# Redesigning a nanobody against UPF0250 protein C8D91_1698

The target is UPF0250 protein C8D91_1698, from Pseudomonadota.

Target sequence: MIEMTDDIKEPNGFEFPCEYPVKAMGPNTDEFVKKITELVRQHAPEVSSNSVHSRVSSTGKYISVTVLVYAHSRNHLINIYQDLRADKEVVWTL

Starting nanobody, numbered sequentially along the chain: QVQLVESGGGVVQPGRSLRLSCAASGSISNIASMGWYRQAPGKQRELVASIGTSNSYTNYADSVKGRFTISRDNSKNTMYLQMNSLKPEDTAVYYCYAIKRRSGGSPGGPFAAYWGQGTQVTVSS

Predicted structure:
């Protein structure tokens, strides 16, 4: 599983600010979705339910939570992913 | 449409303070966050500070943490940046921004971003 923070370099003319889909996977619970959303909102206050999408894994065991953020810089995203990776329930980030 | 007007920039000596203001007007009901960018000569634009709707969810660049304070007065629809202990490295054009939430299903995505014209801050001996 590839961690997203190593892949957020500015490839192919990528420029900030931009909308960026921050993704984290973990247990398929409403509590996990709420936790990921709040962790991201601490860095991106504009986040609301309208910026969050989720997809349940084929087995139903995991959920992939995508939070659209208005990303201001590479460091802004790095700080978000650091908090996500520090959470013990997060299986991977993308 | 949201209009953002910055004020409070100027020239000061190192160690002094300035307070920037950003007044928002227009269709402001759904502004979910505001903040400040700056751009120094020869450098890329960087986020300085951001704030949510109730003076919570504040974030600061490491270079300004402990010296700058962002705040918001919703009764005046105005955001402030108190800049203390200013250094020559803080010299830049400072831009106010605001982000509105859009309704779900909107074709432009969940956010609309607005920018001010910028105000010059110069810290020089």
């Amino acid at each position: 599983m590839i961690e997203m923070t190593d892949d957020i370099k500015e490839p192919n003319g990528f420029e900030f600010p931009c909308e960026y889909p921050v993704k984290a996977m973990g247990p398929n619970t409403d509590e996990f979705v709420k936790k990921i959303t709040e962790l991201v909102r601490q860095h991106a206050p504009e986040v609301s339910s309208n910026s969050v999408h989720s997809r349940v894994s084929s087995t139903g065991k995991y959920i992939s939570v995508t939070v659209l953020v208005y990303a201001h810089s590479r460091n802004h995203l790095i700080n978000i992913y650091q908090d996500l990776r520090a959470d013990k329930e997060v299986v991977w980030t993308l | 449409q949201v209009q953002l007007v910055e004020s409070g920039g100027g020239v000061v000596q190192p160690g002094r303070s300035l307070r920037l203001s950003c007044a928002a007007s227009g269709s402001i009901s759904n502004i979910a966050s505001m903040g400040w960018y700056r751009q120094a000569p020869g450098k890329q634009r960087e986020l300085v500070a951001s704030i949510g709707t109730s003076n919570s969810y504040t974030n600061y660049a490491d270079s300004v943490k402990g010296r700058f304070t962002i705040s918001r007065d919703n009764s005046k629809n105005t955001m402030y940046l108190q800049m203390n202990s200013l250094k020559p490295e803080d010299t830049a054009v400072y831009y106010c921004y605001a982000i509105k939430r859009r309704s779900g299903g909107s074709p432009g995505g969940p956010f609309a971003a607005y920018w001010g014209q910028g105000t010059q801050v110069t810290v020089s001996s």

None of these binders has been made or tested, so every structure and outcome is a prediction.

Round 1. The swaps p.Tyr57Lys in CDR2 and p.Arg101Trp in CDR3 go in together, and predicted binding is weaker. In the starting binder, Tyr57 hydrogen-bonds to target Glu38 and rests against Gln42 and Pro45, while Arg101 bonds to the target backbone at Pro45, Glu46 and Val47. The variant cannot be placed reliably, and neither swap can be blamed alone. The starting design remains the current lead.

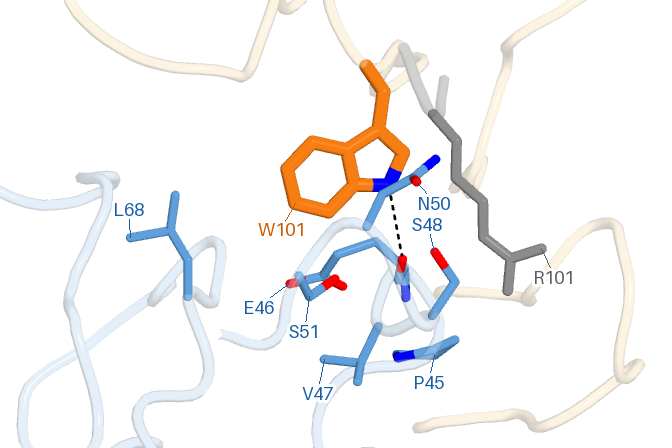
The p.Arg101Trp swap near target Pro45, Glu46 and Val47, with the old side chain gray, the new one orange and target residues blue. Throughout, dashed lines are the polar contacts of just the one model drawn; the text follows the consensus of the predictions, so the two can differ.

Round 2. Pairing p.Gly108Asp with p.Phe111Ile in CDR3 gives a design that underperforms in silico. Binder Gly108 only grazes target Glu19, whereas Phe111 lies against target Glu19, Glu46, Leu68 and Val69. No dependable pose emerges for the variant. An acid near Glu19 could be repelled, and a branched isoleucine may fit poorly where a flat ring sat, but these possibilities are not separated.

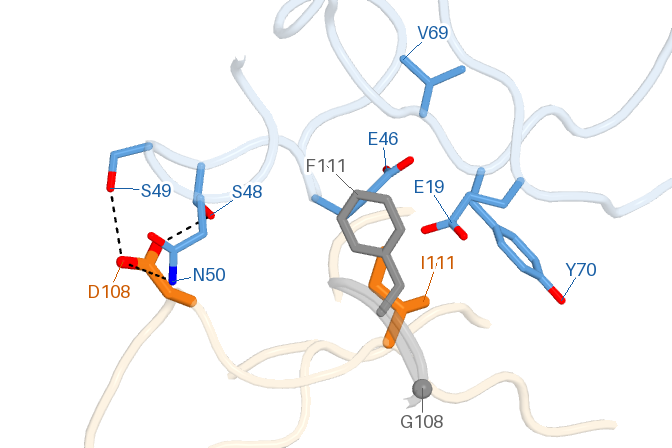
The p.Gly108Asp and p.Phe111Ile swaps, with target residues including Glu19, Glu46 and Val69.

Round 3. With p.Ser103Pro and p.Phe111Leu, both in CDR3, predicted binding is about the same. Position 103 gives up a faint contact with target Asn50. Binder Leu111 sits against target Glu19, Leu68 and Tyr70, and its backbone hydrogen-bonds to Glu19. The pose shifts, adding a salt bridge from binder Arg45 to target Asp6 but losing bonds to the target backbone at Pro45 and His72. Gains and losses may cancel, and neither swap is kept.

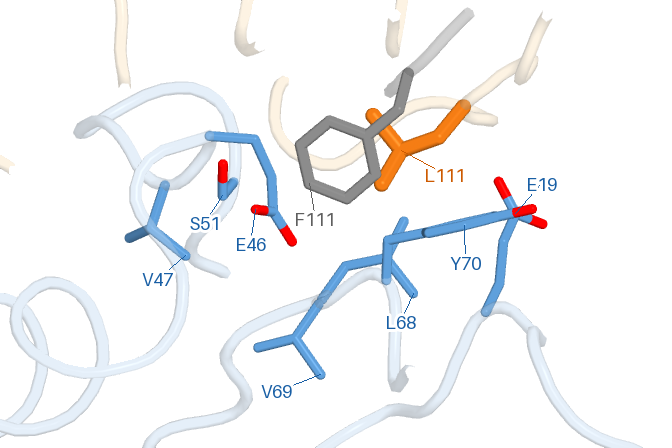
The p.Phe111Leu swap among target Glu19, Leu68 and Tyr70.

Round 4. On its own, p.Arg101His outperforms the current lead in silico. Arginine bonds to the target backbone from Pro45 to Val47, but also brings a positive charge close to target Arg41. The mostly neutral histidine keeps only the bond to Glu46, suggesting that relief from repulsion outweighs the lost bonds. Among other adjustments, binder Asn59 gains a hydrogen bond to the backbone of target His43. The swap is carried forward.

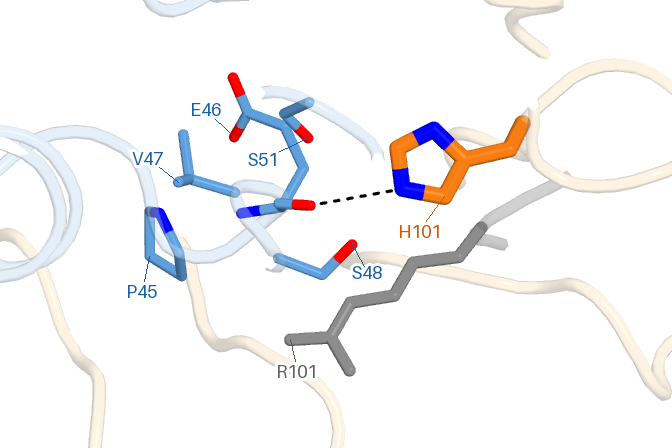
The p.Arg101His swap beside target Pro45, Glu46 and Val47.

Round 5. The CDR3 swap p.Pro107Thr leaves predicted affinity essentially unchanged. Neither proline nor threonine holds a lasting contact with the target, so the new hydroxyl apparently finds no partner there. Proline stays.

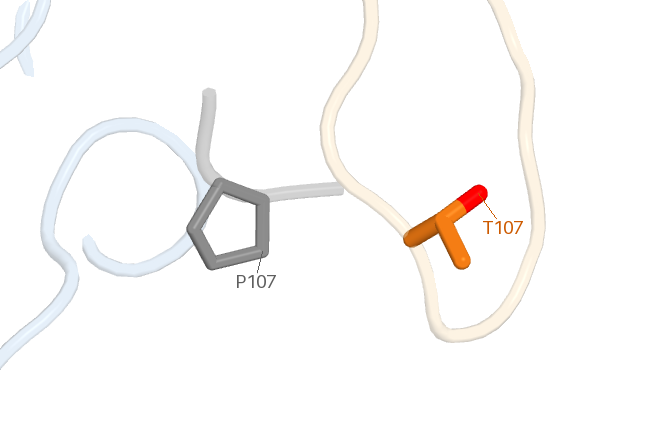
The p.Pro107Thr swap, with the old binder laid onto the new pose and no target residue close enough to draw.

Round 6. In CDR2, p.Tyr57Met is predicted to impair binding. The current lead's tyrosine hydrogen-bonds to target Glu38 and lies against Glu38, Arg41 and Pro45. Methionine retains only the Arg41 contact, and binder Asn59 stops packing against target His43. A flexible, nonpolar chain seems a poor substitute for a ring tipped with a hydroxyl.

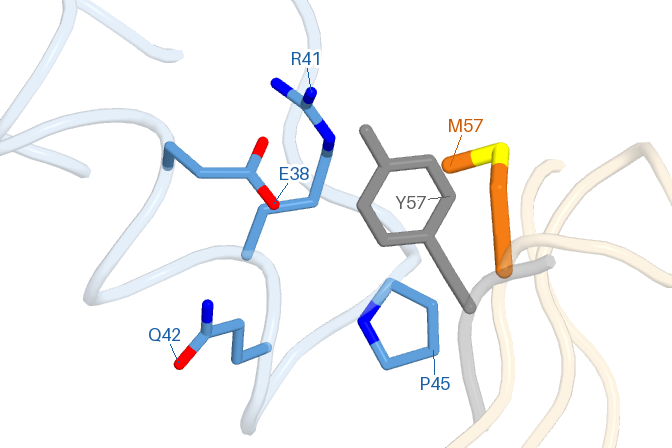
The p.Tyr57Met swap with target Glu38, Arg41, Gln42 and Pro45.

Round 7. After p.His101Phe, the calculation shows no clear preference. The binder trades histidine's hydrogen bond to the backbone of target Glu46 for phenylalanine's packing against target Asn50. This fits the idea that shedding arginine's charge matters more than that particular bond. His101 remains in the current lead.

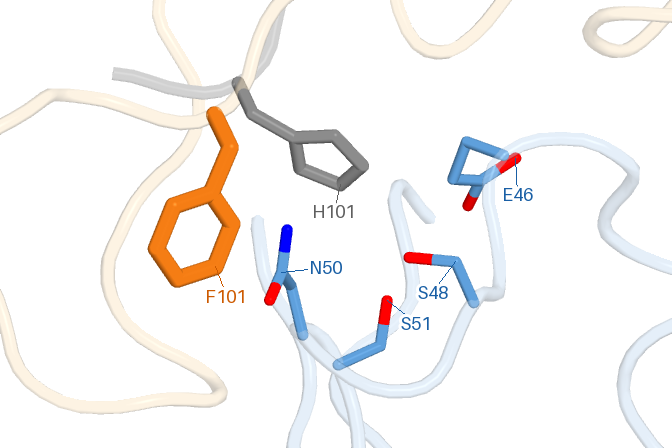
The p.His101Phe swap near target Glu46, Ser48, Asn50 and Ser51.

Round 8. Next comes p.Pro107Leu, and predicted binding holds level. Leucine offers more hydrophobic surface, but like proline it makes no consistent contact with the target, which probably leaves that surface unused. The swap is set aside.

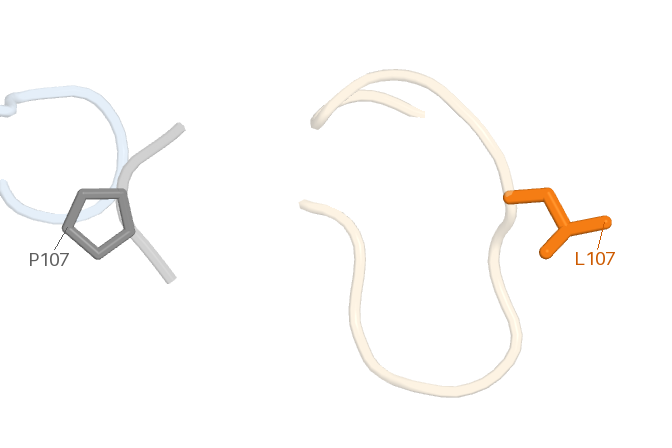
The p.Pro107Leu swap, with the old binder overlaid on the new pose and no target residue within drawing range.

Round 9. Predicted affinity falls with p.Ala113Gly in CDR3. The alanine's methyl group rests on target Tyr70, which glycine hardly reaches. Binder Asn59 also loses its hold on target His43, although binder Ile99 picks up target Glu46. The cost may come from lost packing, from glycine loosening the loop, or from both.

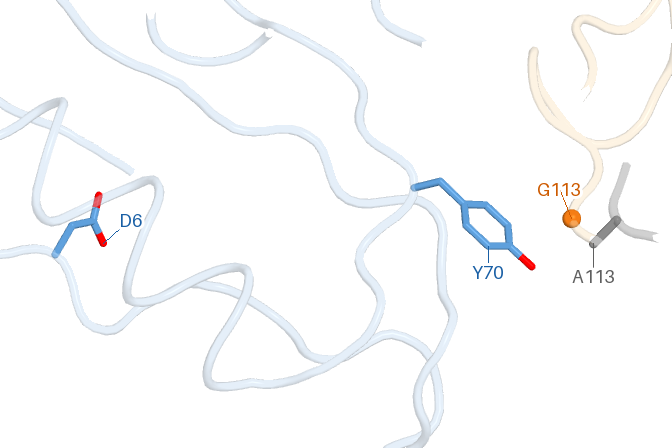
The p.Ala113Gly swap with target Asp6 and Tyr70.

Round 10. The swap p.Pro107Ser is roughly neutral in silico. Serine, like proline, stays free of steady target contacts, and binder Asn59 loses its packing on target His43 at no evident cost. Position 107 appears to tolerate polar and hydrophobic side chains alike, and the current lead stands.

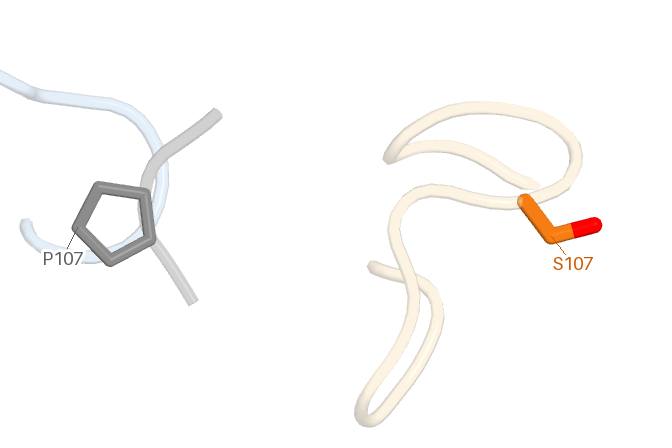
The p.Pro107Ser swap, with the old binder superimposed on the new pose and the target too distant to draw.

Round 11. Removing a hydroxyl through p.Tyr57Phe is disfavored by the calculation. The ring still meets target Arg41, but the hydrogen bond to Glu38 disappears, along with packing on Glu38 and Pro45. Binder Asn59 again stops packing against target His43. Tyrosine's hydroxyl probably both bonds to the acid and holds the ring in place.

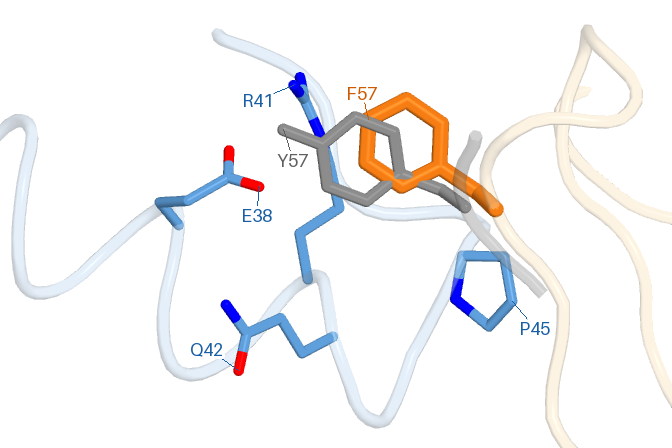
The p.Tyr57Phe swap beside target Glu38, Arg41 and Pro45.

Round 12. When p.Gly52Phe in CDR2 joins p.Gly109Leu in CDR3, predicted binding is far weaker. Binder Gly52 just brushes target Pro45, as Gly109 does target Glu19. The variant has no trustworthy pose from which to read new contacts. Bulky side chains might crowd the interface or disturb loop shapes that glycine allows, and either swap could be responsible.

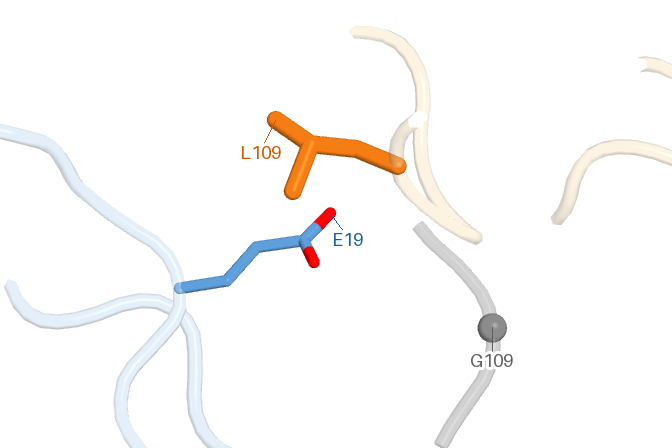
The p.Gly109Leu swap near target Glu19, with the variant laid onto the earlier design's pose.

Round 13. With p.Tyr57Trp, predicted affinity falls sharply. Tyrosine fits against target Glu38, Arg41 and Pro45, but the tryptophan variant cannot be positioned with confidence. Its larger ring system lacks the hydroxyl that bonds to Glu38 and may also be too broad for the site. Tyr57 stays.

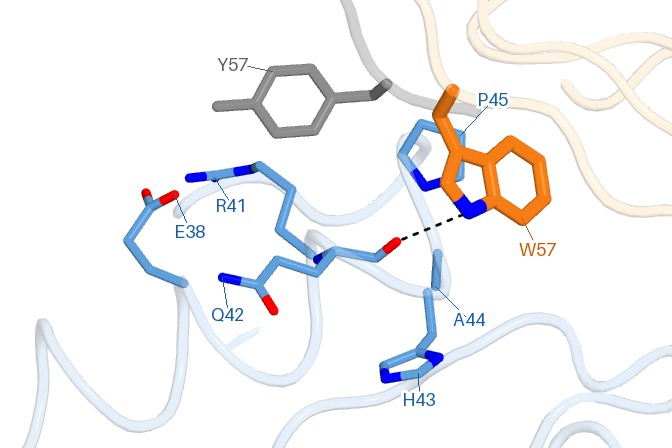
The p.Tyr57Trp swap with target Glu38 and the stretch from Arg41 to Pro45.

Round 14. The CDR3 swap p.Ile99Leu is predicted to improve binding. Isoleucine contacts target Tyr70, while leucine reaches both Tyr70 and Glu46, although binder His101 loses its bond to the Glu46 backbone. The two side chains are the same size, so moving the branch point outward plausibly gives a better fit. This design becomes the current lead.

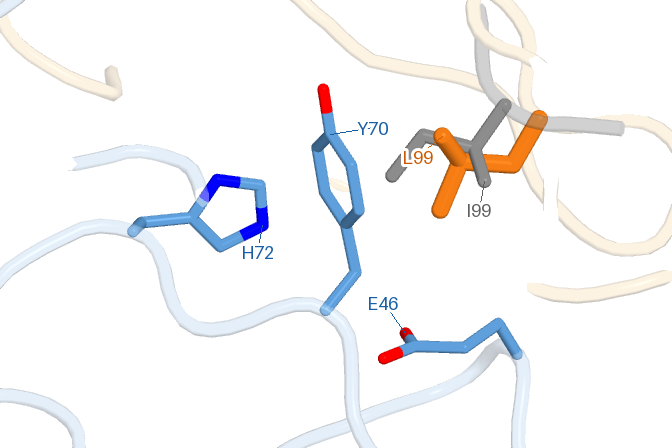
The p.Ile99Leu swap among target Glu46, Tyr70 and His72.

Round 15. A design combining p.Ile51Glu in CDR2 with p.Gly109Glu underperforms in silico. Binder position 51 skims target Pro45 before and after, and position 109 has no stable target contact in either design. Elsewhere, contacts with target Pro17 appear, but binder Asn59 loses packing on target His43 and Pro45, as does Phe111 on target Glu19. Added negative charge may suit this glutamate-rich surface poorly, though the swapped residues' own contacts do not explain the result.

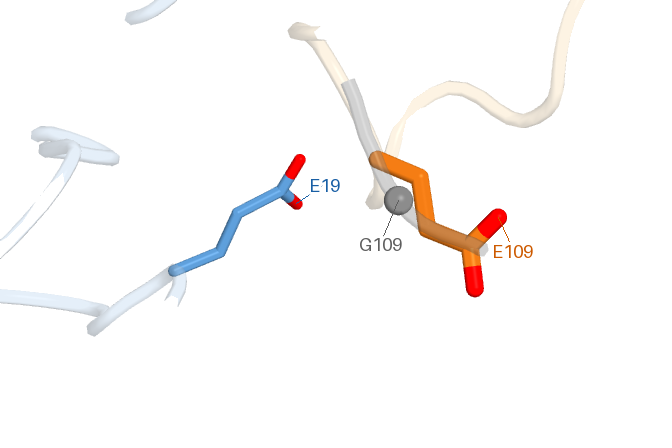
The p.Gly109Glu swap and target Glu19.

Round 16. Together, p.Ser33Ala in CDR1 and p.Pro110Leu in CDR3 are favored by the calculation. Binder Ala33 lies against target Glu46 just as serine does. Pro110 only brushes target Glu19 and Leu68, whereas Leu110 settles against target Ser51 and hydrogen-bonds to Glu19 through its own backbone. Replacing proline frees a backbone NH, which could explain the gain, but neither swap is tested alone. Both join the current lead.

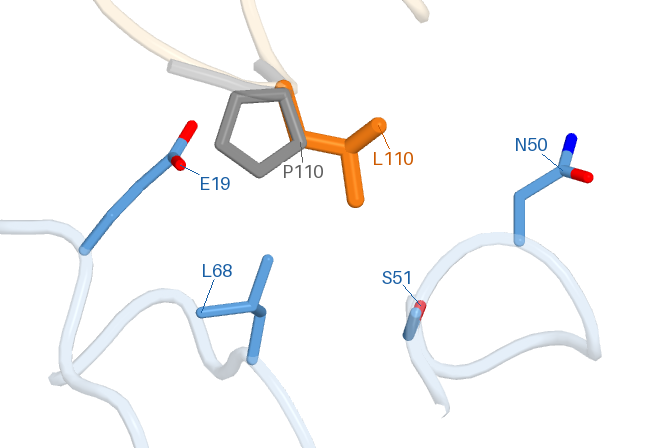
The p.Pro110Leu swap with target Glu19, Asn50, Ser51 and Leu68.

Round 17. Introducing p.Gly109Asn makes little difference to predicted binding. Glycine's glancing contact with target Glu19 becomes a hydrogen bond from the Asn109 backbone. The backbone of binder Gly108 also bonds to Glu19, and binder Pro107 and Phe111 reach target Leu68. Why these additions bring no benefit is unclear, and glycine is retained.

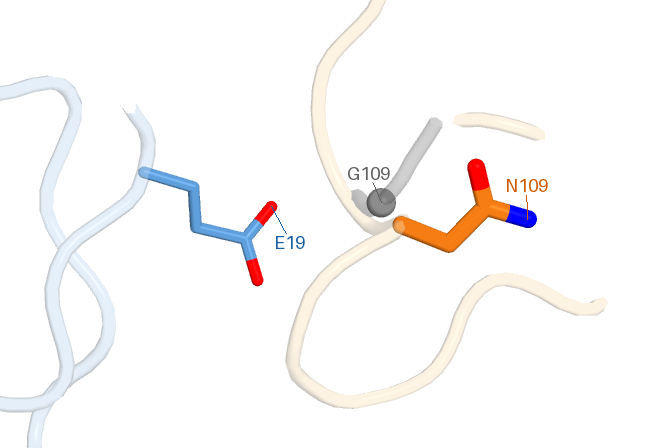
The p.Gly109Asn swap next to target Glu19.

Round 18. In CDR1, p.Ala32Ser performs on a par with the current lead in silico. Both side chains rest against target Glu46, and the hydroxyl adds no bond to the target. Binder His101 regains its bond to the Glu46 backbone and Phe111 meets target Leu68 and Val69, without a clear payoff. Alanine stays.

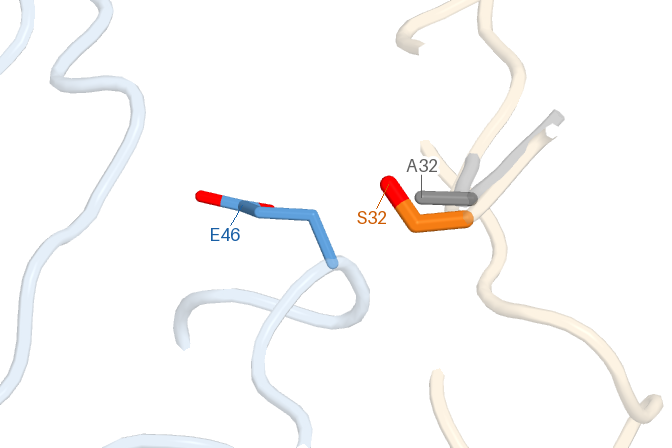
The p.Ala32Ser swap beside target Glu46.

The best design overall comes from round 16 and carries p.Ser33Ala, p.Ile99Leu, p.Arg101His and p.Pro110Leu. Its predicted binding is far stronger than the starting nanobody's, and its interface is modelled with confidence.

Final sequence: QVQLVESGGGVVQPGRSLRLSCAASGSISNIAAMGWYRQAPGKQRELVASIGTSNSYTNYADSVKGRFTISRDNSKNTMYLQMNSLKPEDTAVYYCYALKHRSGGSPGGLFAAYWGQGTQVTVSS

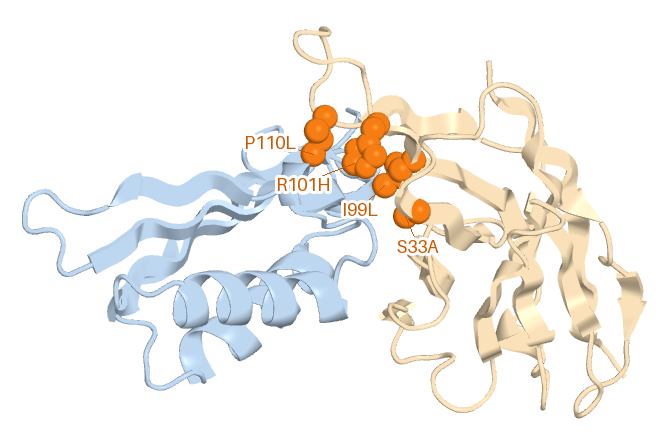
The final complex, with the target pale blue, the binder pale orange and side chains that differ from the start as orange spheres.

For this target, the predictions favor a tyrosine at binder position 57, bonding to target Glu38 and lying against Arg41 and Pro45, with binder Asn59 engaging target His43. They favor leucine at 99 against target Glu46 and Tyr70, alanine over glycine at 113, and histidine or phenylalanine at 101. Small residues at binder positions 32 and 33 cover target Glu46. Hydrophobic Leu110 and Phe111 meet target Ser51 and Glu46 respectively, while their backbones bond to target Glu19. Binder Tyr37, Leu47 and Tyr97 surround target His72, although no round tests them.

The calculations argue against replacing Tyr57, even with another aromatic residue, and against arginine at 101, near target Arg41. With less certainty, because the swaps come in pairs, they also disfavor bulk at binder positions 52 and 109 and added acids at 51, 108 and 109. Varying position 107 brings no predicted gain.